Fitting a minibinder to a bacterial response regulator

The site on this DNA-binding response regulator from Pseudomonadota posed a mixed chemical problem. Exposed hydrophobic side chains lay among carboxylates that are costly to strip of water, beside a strand whose backbone offered hydrogen bonds.

The target sequence was: MDVSATAPSDVTKVLIIDDDPIICAIATRILSEAGYDVICVANGEDAMDIAWYEAPDIVLLDCGLPGKPGMTLLNEFRASARFRAIPIVMMTSRRSQWSERIAREHGANAYIRKPFDARNLLIEVARVFSGL

The starting minibinder, 83 residues long, was: GEVELSARAVREFGFRRYFELELRYRGTPVRFYLTRRQYRRFRAIYEFLRRNPREDDERFREALEILRRLLEAYERAERRARQ

Computed backbone of the complex, before any changes:
Amino acid sequence: MDVSATAPSDVTKVLIIDDDPIICAIATRILSEAGYDVICVANGEDAMDIAWYEAPDIVLLDCGLPGKPGMTLLNEFRASARFRAIPIVMMTSRRSQWSERIAREHGANAYIRKPFDARNLLIEVARVFSGL
Amino acid sequence: GEVELSARAVREFGFRRYFELELRYRGTPVRFYLTRRQYRRFRAIYEFLRRNPREDDERFREALEILRRLLEAYERAERRARQ
Repeated sequence: MDVSATAPSDVTKVLIIDDDPIICAIATRILSEAGYDVICVANGEDAMDIAWYEAPDIVLLDCGLPGKPGMTLLNEFRASARFRAIPIVMMTSRRSQWSERIAREHGANAYIRKPFDARNLLIEVARVFSGL
Repeated sequence: GEVELSARAVREFGFRRYFELELRYRGTPVRFYLTRRQYRRFRAIYEFLRRNPREDDERFREALEILRRLLEAYERAERRARQ
């Protein structure tokens, strides 16, 4: 019995948290064409509240969010009883601030460089979702 | 039409008001949560990139088209909310 299932759809829902409008548009096109339901949030500050409202199945999280760092938000998801097991794919345009190992140690399920090609994005999203 | 809008003036998360916008692309809905500040930033970035194309990349051009439609949807929703 799933109390959070208020939407009529069985479609996998992806929440994208990234303040770059082009990345949001690219990811949106790729994922929506593959049949995912997509929500985009350009602000890390309220991302947890929006996640509670939308009840996503997967999160794509930008490492370099202004204001609230992506690591902080990753820790918030993992501290939440509701979202502690949600698949999270970290997204980065740079490697000097984050290593893949450190992100995984803090609970990220995968790590992908921006901008993505469609194949890479879809493979990673499918992998982390099915690995649950 | 091909673009459907859901404009609620009208989600408060923290102390911020968000427009919830829905775009349909080939029948698949996508939802965006934008504050007015974020809209203005997105608009400025769009205008810069439109005037200063950096790449001949079809994926980039398609992303710009999606962004254009999102901004138009926001503007339409904002006008409707003022009535």

The binder's third strand paired with the target strand at V38 and C40. Its first two strands covered the acidic target helix carrying D46, I50 and Y53, while its helices met the target around P21 and I22. All structures, and all verdicts on whether binding rose, fell or held, were computed rather than measured. Each mutant was made from and compared with the best design so far, which I call the template.

Introduced into this binder, G14Q was a predicted setback for binding. The glycine sat in a loop that just grazed target D46 and D49. The mutant could not be placed reliably on the target, so I can only infer that a side chain crowded those aspartates, or that the loop needed glycine's backbone freedom.

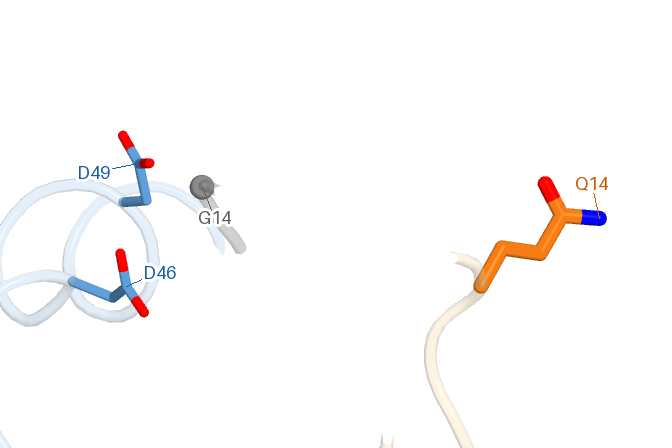
G14Q laid onto the template's pose near target D46 and D49, with the old residue gray, the new one orange and target residues blue. In every panel, a dashed line is a polar contact in that particular model; the text follows the consensus of the predictions, so the two can differ.

I'd call R16P with Y18K a loser for predicted binding. On the binder's second strand, R16 had formed a salt bridge with target D46, while Y18 hydrogen-bonded to target N43 and D46 and lay against I50. No trustworthy complex emerged. Proline may have distorted the strand, and lysine lacks tyrosine's flat packing surface, but the two effects could not be separated.

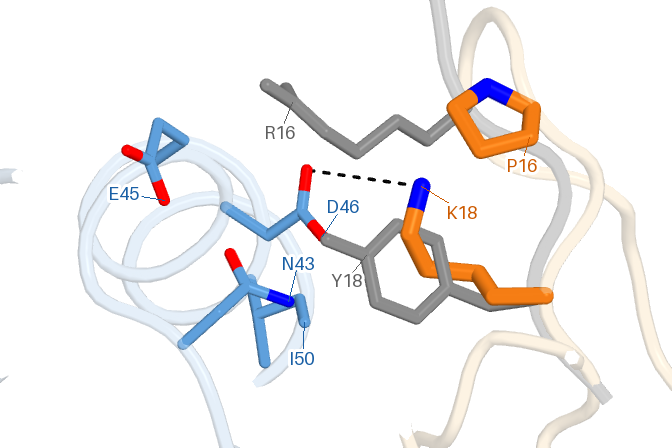
R16P and Y18K with target N43, E45, D46 and I50.

With F13E, predicted binding weakened sharply. The phenylalanine, on the first strand, had rested among target D46, D49, I50 and Y53, and the mutant found no dependable position. The likely trouble was that glutamate took away hydrophobic cover while bringing a negative charge up to two aspartates.

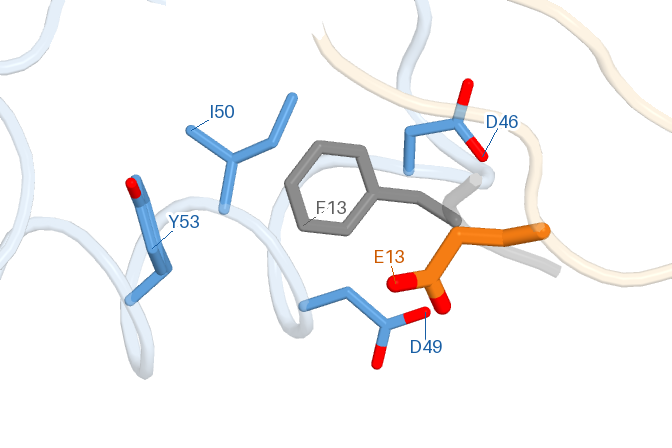
F13E among target D46, D49, I50 and Y53.

Introduced at the same position, F13Y was a large setback for modelled binding, again leaving the docking uncertain. Tyrosine kept the ring and added only a hydroxyl, so aromatic character alone was evidently insufficient. I suspect that this niche had either no room or no suitable partner for a polar tip.

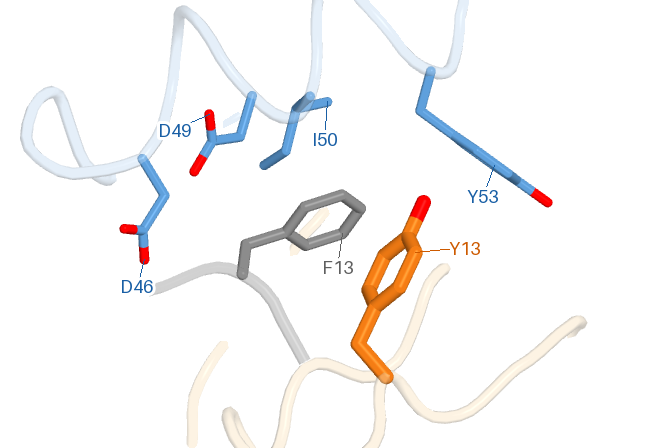
F13Y laid onto the template's pose, with target D46, D49, I50 and Y53.

I'd call P29R a predicted winner for binding the target, and it became the template. Proline, on the third strand, had only brushed target D37 and V38, whereas arginine made backbone hydrogen bonds with both. Binder T28 and F32 also gained packing, although binder R31 lost its salt bridge to target D37 and binder Y33 its contact with target V41. Proline has no amide hydrogen to donate, so the gain may have owed as much to better strand pairing as to the new charge.

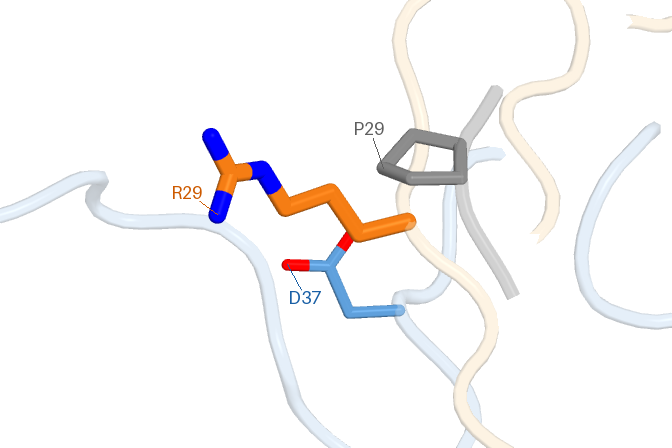
P29R beside target D37.

With R16K, computed binding held about steady. Arginine had leaned on target E45 and paired with D46, and lysine formed salt bridges with both. Either flexible cation seemed to suit this acidic patch, and the template kept its arginine.

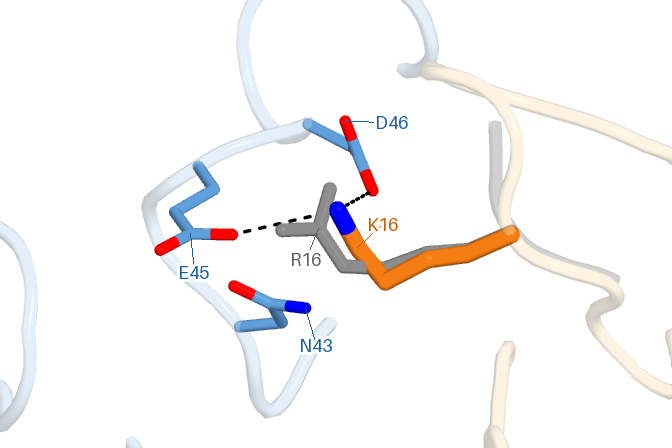
R16K with target N43, E45 and D46.

Introduced into the third strand, V30I was an essentially neutral change for predicted binding. Valine had touched target T28 and V38, and isoleucine retained only the former. Elsewhere contacts came and went, including a new hydrogen bond from binder Y25 to target R29. These trades apparently cancelled, and valine stayed.

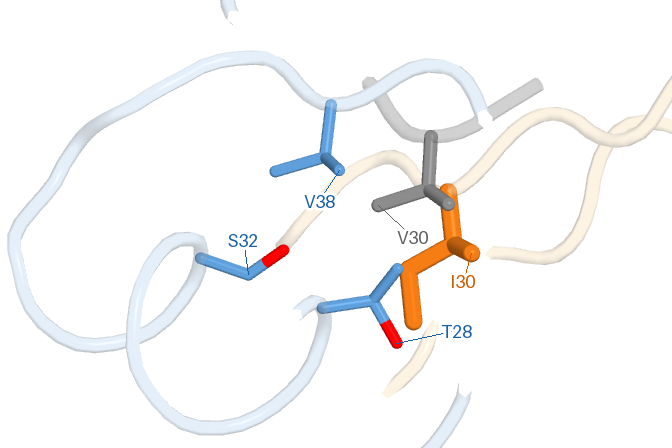
V30I with target T28, S32 and V38.

I'd call R11H with F42G a heavy loser for modelled binding. Binder R11, on the first strand, had lain against target Y53 and hydrogen-bonded to it, while F42, on the binder's first helix, covered target P21 and A42. The mutant had no convincing placement. Deleting a whole ring was a plausible cause, but histidine's shorter reach could also have contributed.

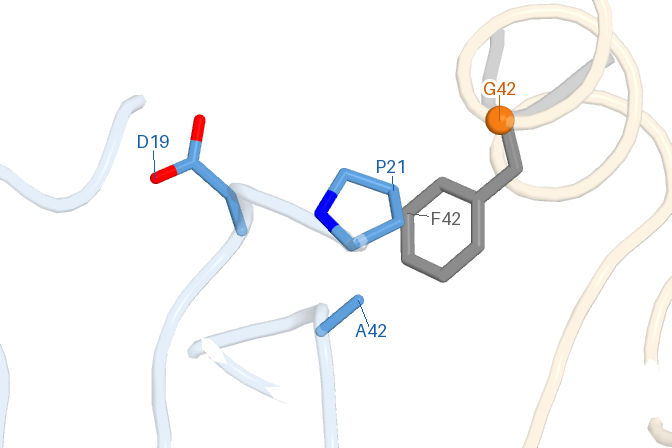
F42G with target D19, P21 and A42.

With Y18W and Y33R, predicted binding fell steeply, and the complex was too uncertain to read. Binder Y33 had joined the strand pairing at target C40, contacted I39 and I50, and hydrogen-bonded to E54. Arginine might have complemented that glutamate but probably fitted the isoleucines poorly, while tryptophan lacked the hydroxyl that binder Y18 offered target N43 and D46. Either mutation could have been responsible.

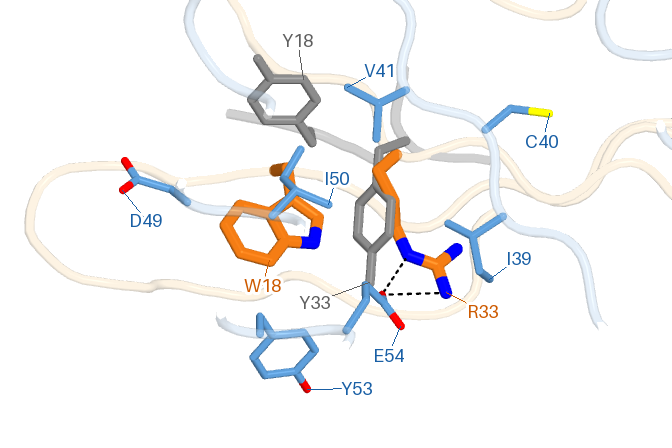
Y18W and Y33R with target I39, C40, V41, D49, I50, Y53 and E54.

Introduced into the binder's second helix, A63Q was a major setback for computed binding. Alanine had nestled against target I22 and A25. Glutamine touched target I26 instead, and binder Y25 and T28 lost packing farther along the interface. I inferred that a long polar side chain could not fit where the helices approached closely, and shifted the binder.

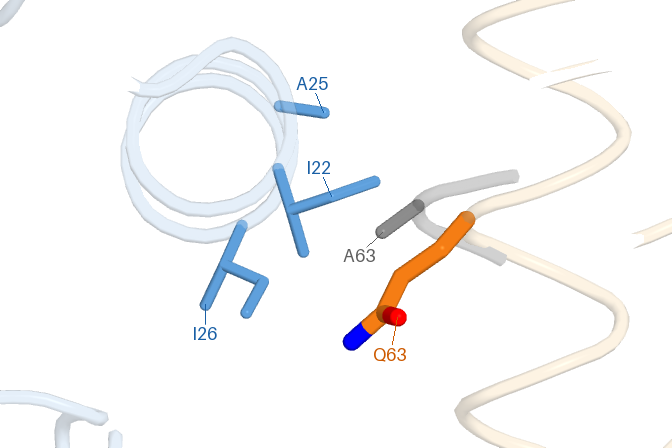
A63Q against target I22, A25 and I26.

I'd call Y18S with R41G a loser for predicted binding, by a wide margin. Serine was presumably too short to replace tyrosine at target N43, D46 and I50. Glycine removed a salt bridge to target D19 and may have loosened the binder's first helix. With no reliable structure I could not divide the blame, and Y18 was never changed alone.

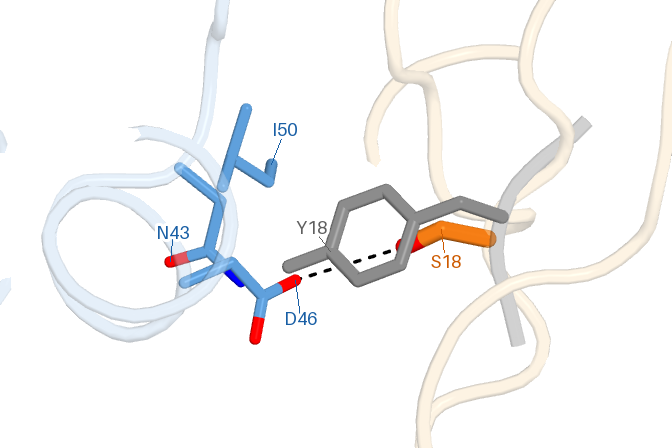
Y18S with target N43, D46 and I50.

With R11Y and R31W, modelled binding weakened. Tyrosine preserved both the packing and the hydrogen bond with target Y53. On the third strand, tryptophan kept the backbone pairing, lay against target K13 and D37, and removed a positive charge close to that lysine. However, the salt bridge to target E54 disappeared, as did binder F32's contact with target C24. That cast more suspicion on R31W without isolating it.

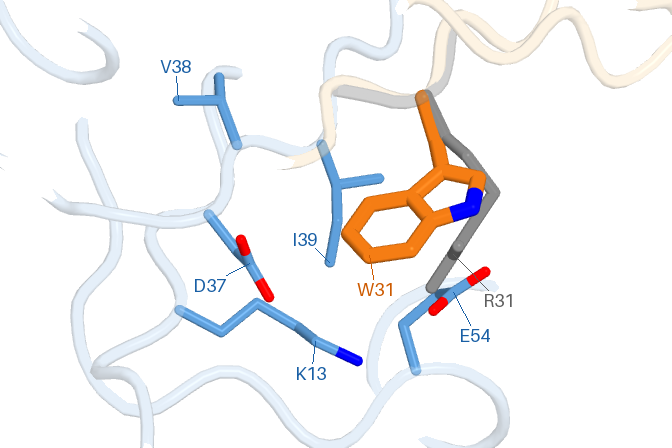
R31W with target K13, D37, V38, I39 and E54.

Introduced alone, F42M was a severe setback for predicted binding. Methionine still reached target P21 but no longer A42, and binder F32 and I66 lost their respective contacts with target C24 and R29. Hydrophobicity was apparently not enough. A broad, rigid ring seemed necessary to span this patch, which also fitted the earlier mutant containing F42G.

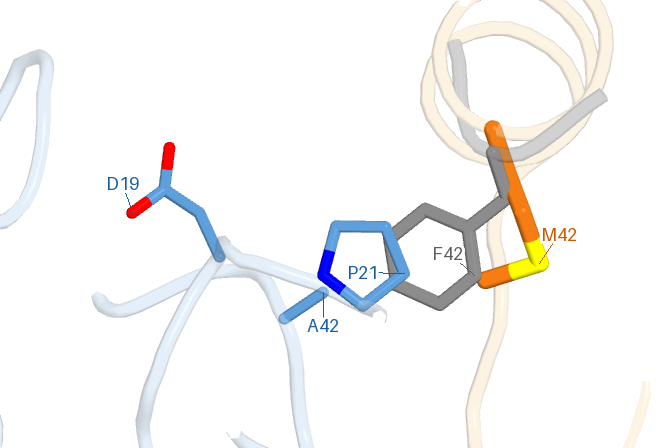
F42M with target D19, P21 and A42.

I'd call R11K a winner for computed binding, and it joined P29R in the template. Lysine stayed against target Y53 but lacked arginine's hydrogen bond in this comparison, and binder Q38 lost a hydrogen bond to the backbone of target A42. The contacts did not explain the gain.

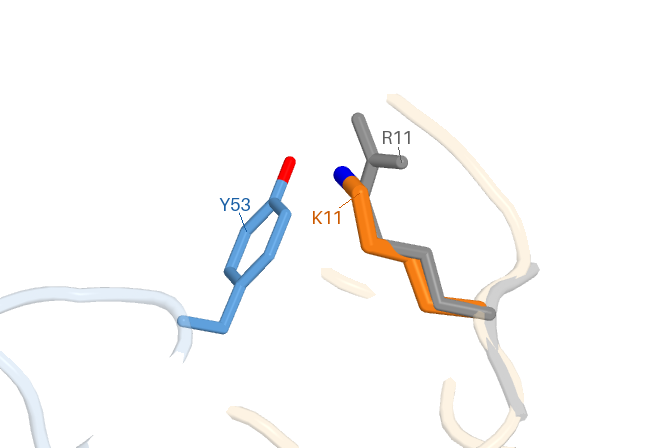
R11K beside target Y53.

With Q38E and R41N, predicted binding improved, and both first-helix mutations were carried forward. Glutamate kept glutamine's contact with target A42 and added packing and a hydrogen bond to N43, while binder Y33 regained target V41. Asparagine surrendered arginine's salt bridge and hydrogen bond to target D19 and made no lasting contact. A carboxylate is a good acceptor for an amide like that of target N43, which may have outweighed the loss, but neither mutation was tested alone.

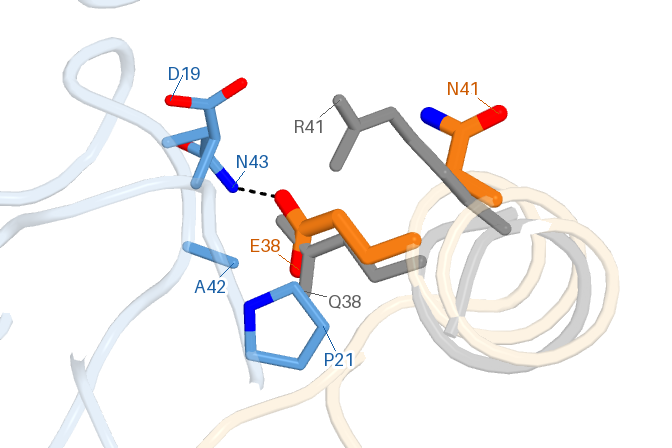
Q38E and R41N with target D19, P21, A42 and N43.

Introduced into that template, V10F was a large predicted setback for binding. Neither side chain at this first-strand position made steady contact with the target. Even so, binder T28 lost its hold on target R29 and met G35 and Y36, and binder Y25 changed its hydrogen bonding to that same arginine. The bulky ring may have disturbed the binder's own packing, though the contacts gave no direct explanation.

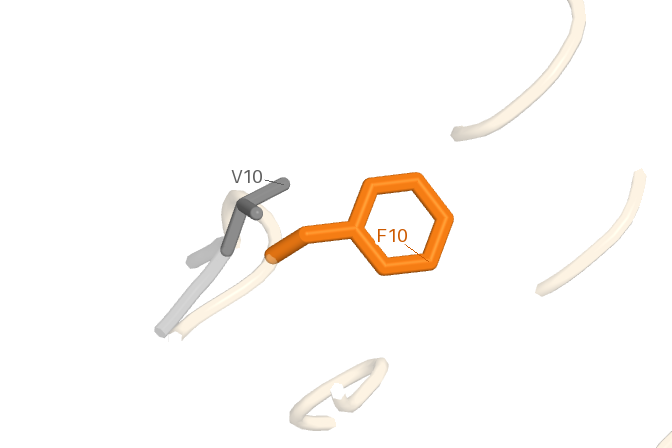
V10F, with no target residue close enough to be drawn.

The best design overall carried R11K, P29R, Q38E and R41N, and was predicted to bind far better than the start. In its confidently modelled interface, binder R29 and R31 both formed salt bridges with target D37, and binder K11 did show a hydrogen bond to target Y53, so individual polar contacts varied between models.

Its sequence was: GEVELSARAVKEFGFRRYFELELRYRGTRVRFYLTRREYRNFRAIYEFLRRNPREDDERFREALEILRRLLEAYERAERRARQ

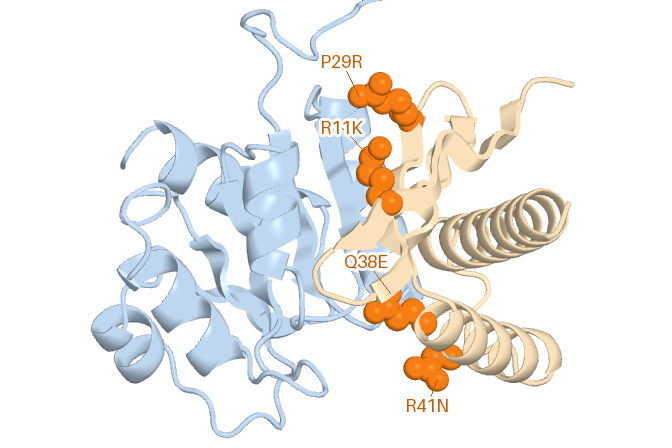
The whole final complex, with the target pale blue, the binder pale orange and side chains that differ from the start as orange spheres.

Taken together, the predictions favored a binder strand free to pair with the target backbone from V38 to C40, with arginine rather than proline at binder position 29. On either side they favored closely fitted nonpolar residues: binder F13 against target I50 and Y53, binder F42 across target P21 and A42, and a small alanine at binder position 63 against target I22. Binder Y18, R31 and Y33 also appeared to carry the interface, although that evidence came from paired mutations. Around this core, the preferred binder had lysine at 11, either arginine or lysine at 16 facing target E45 and D46, and glutamate at 38 together with asparagine at 41, while valine or isoleucine served at 30. The changes to avoid in the binder were a polar group at 13, loss of the ring at 42, glutamine in place of G14 or A63, and a bulky ring at 10, even though that position made no steady contact with the target.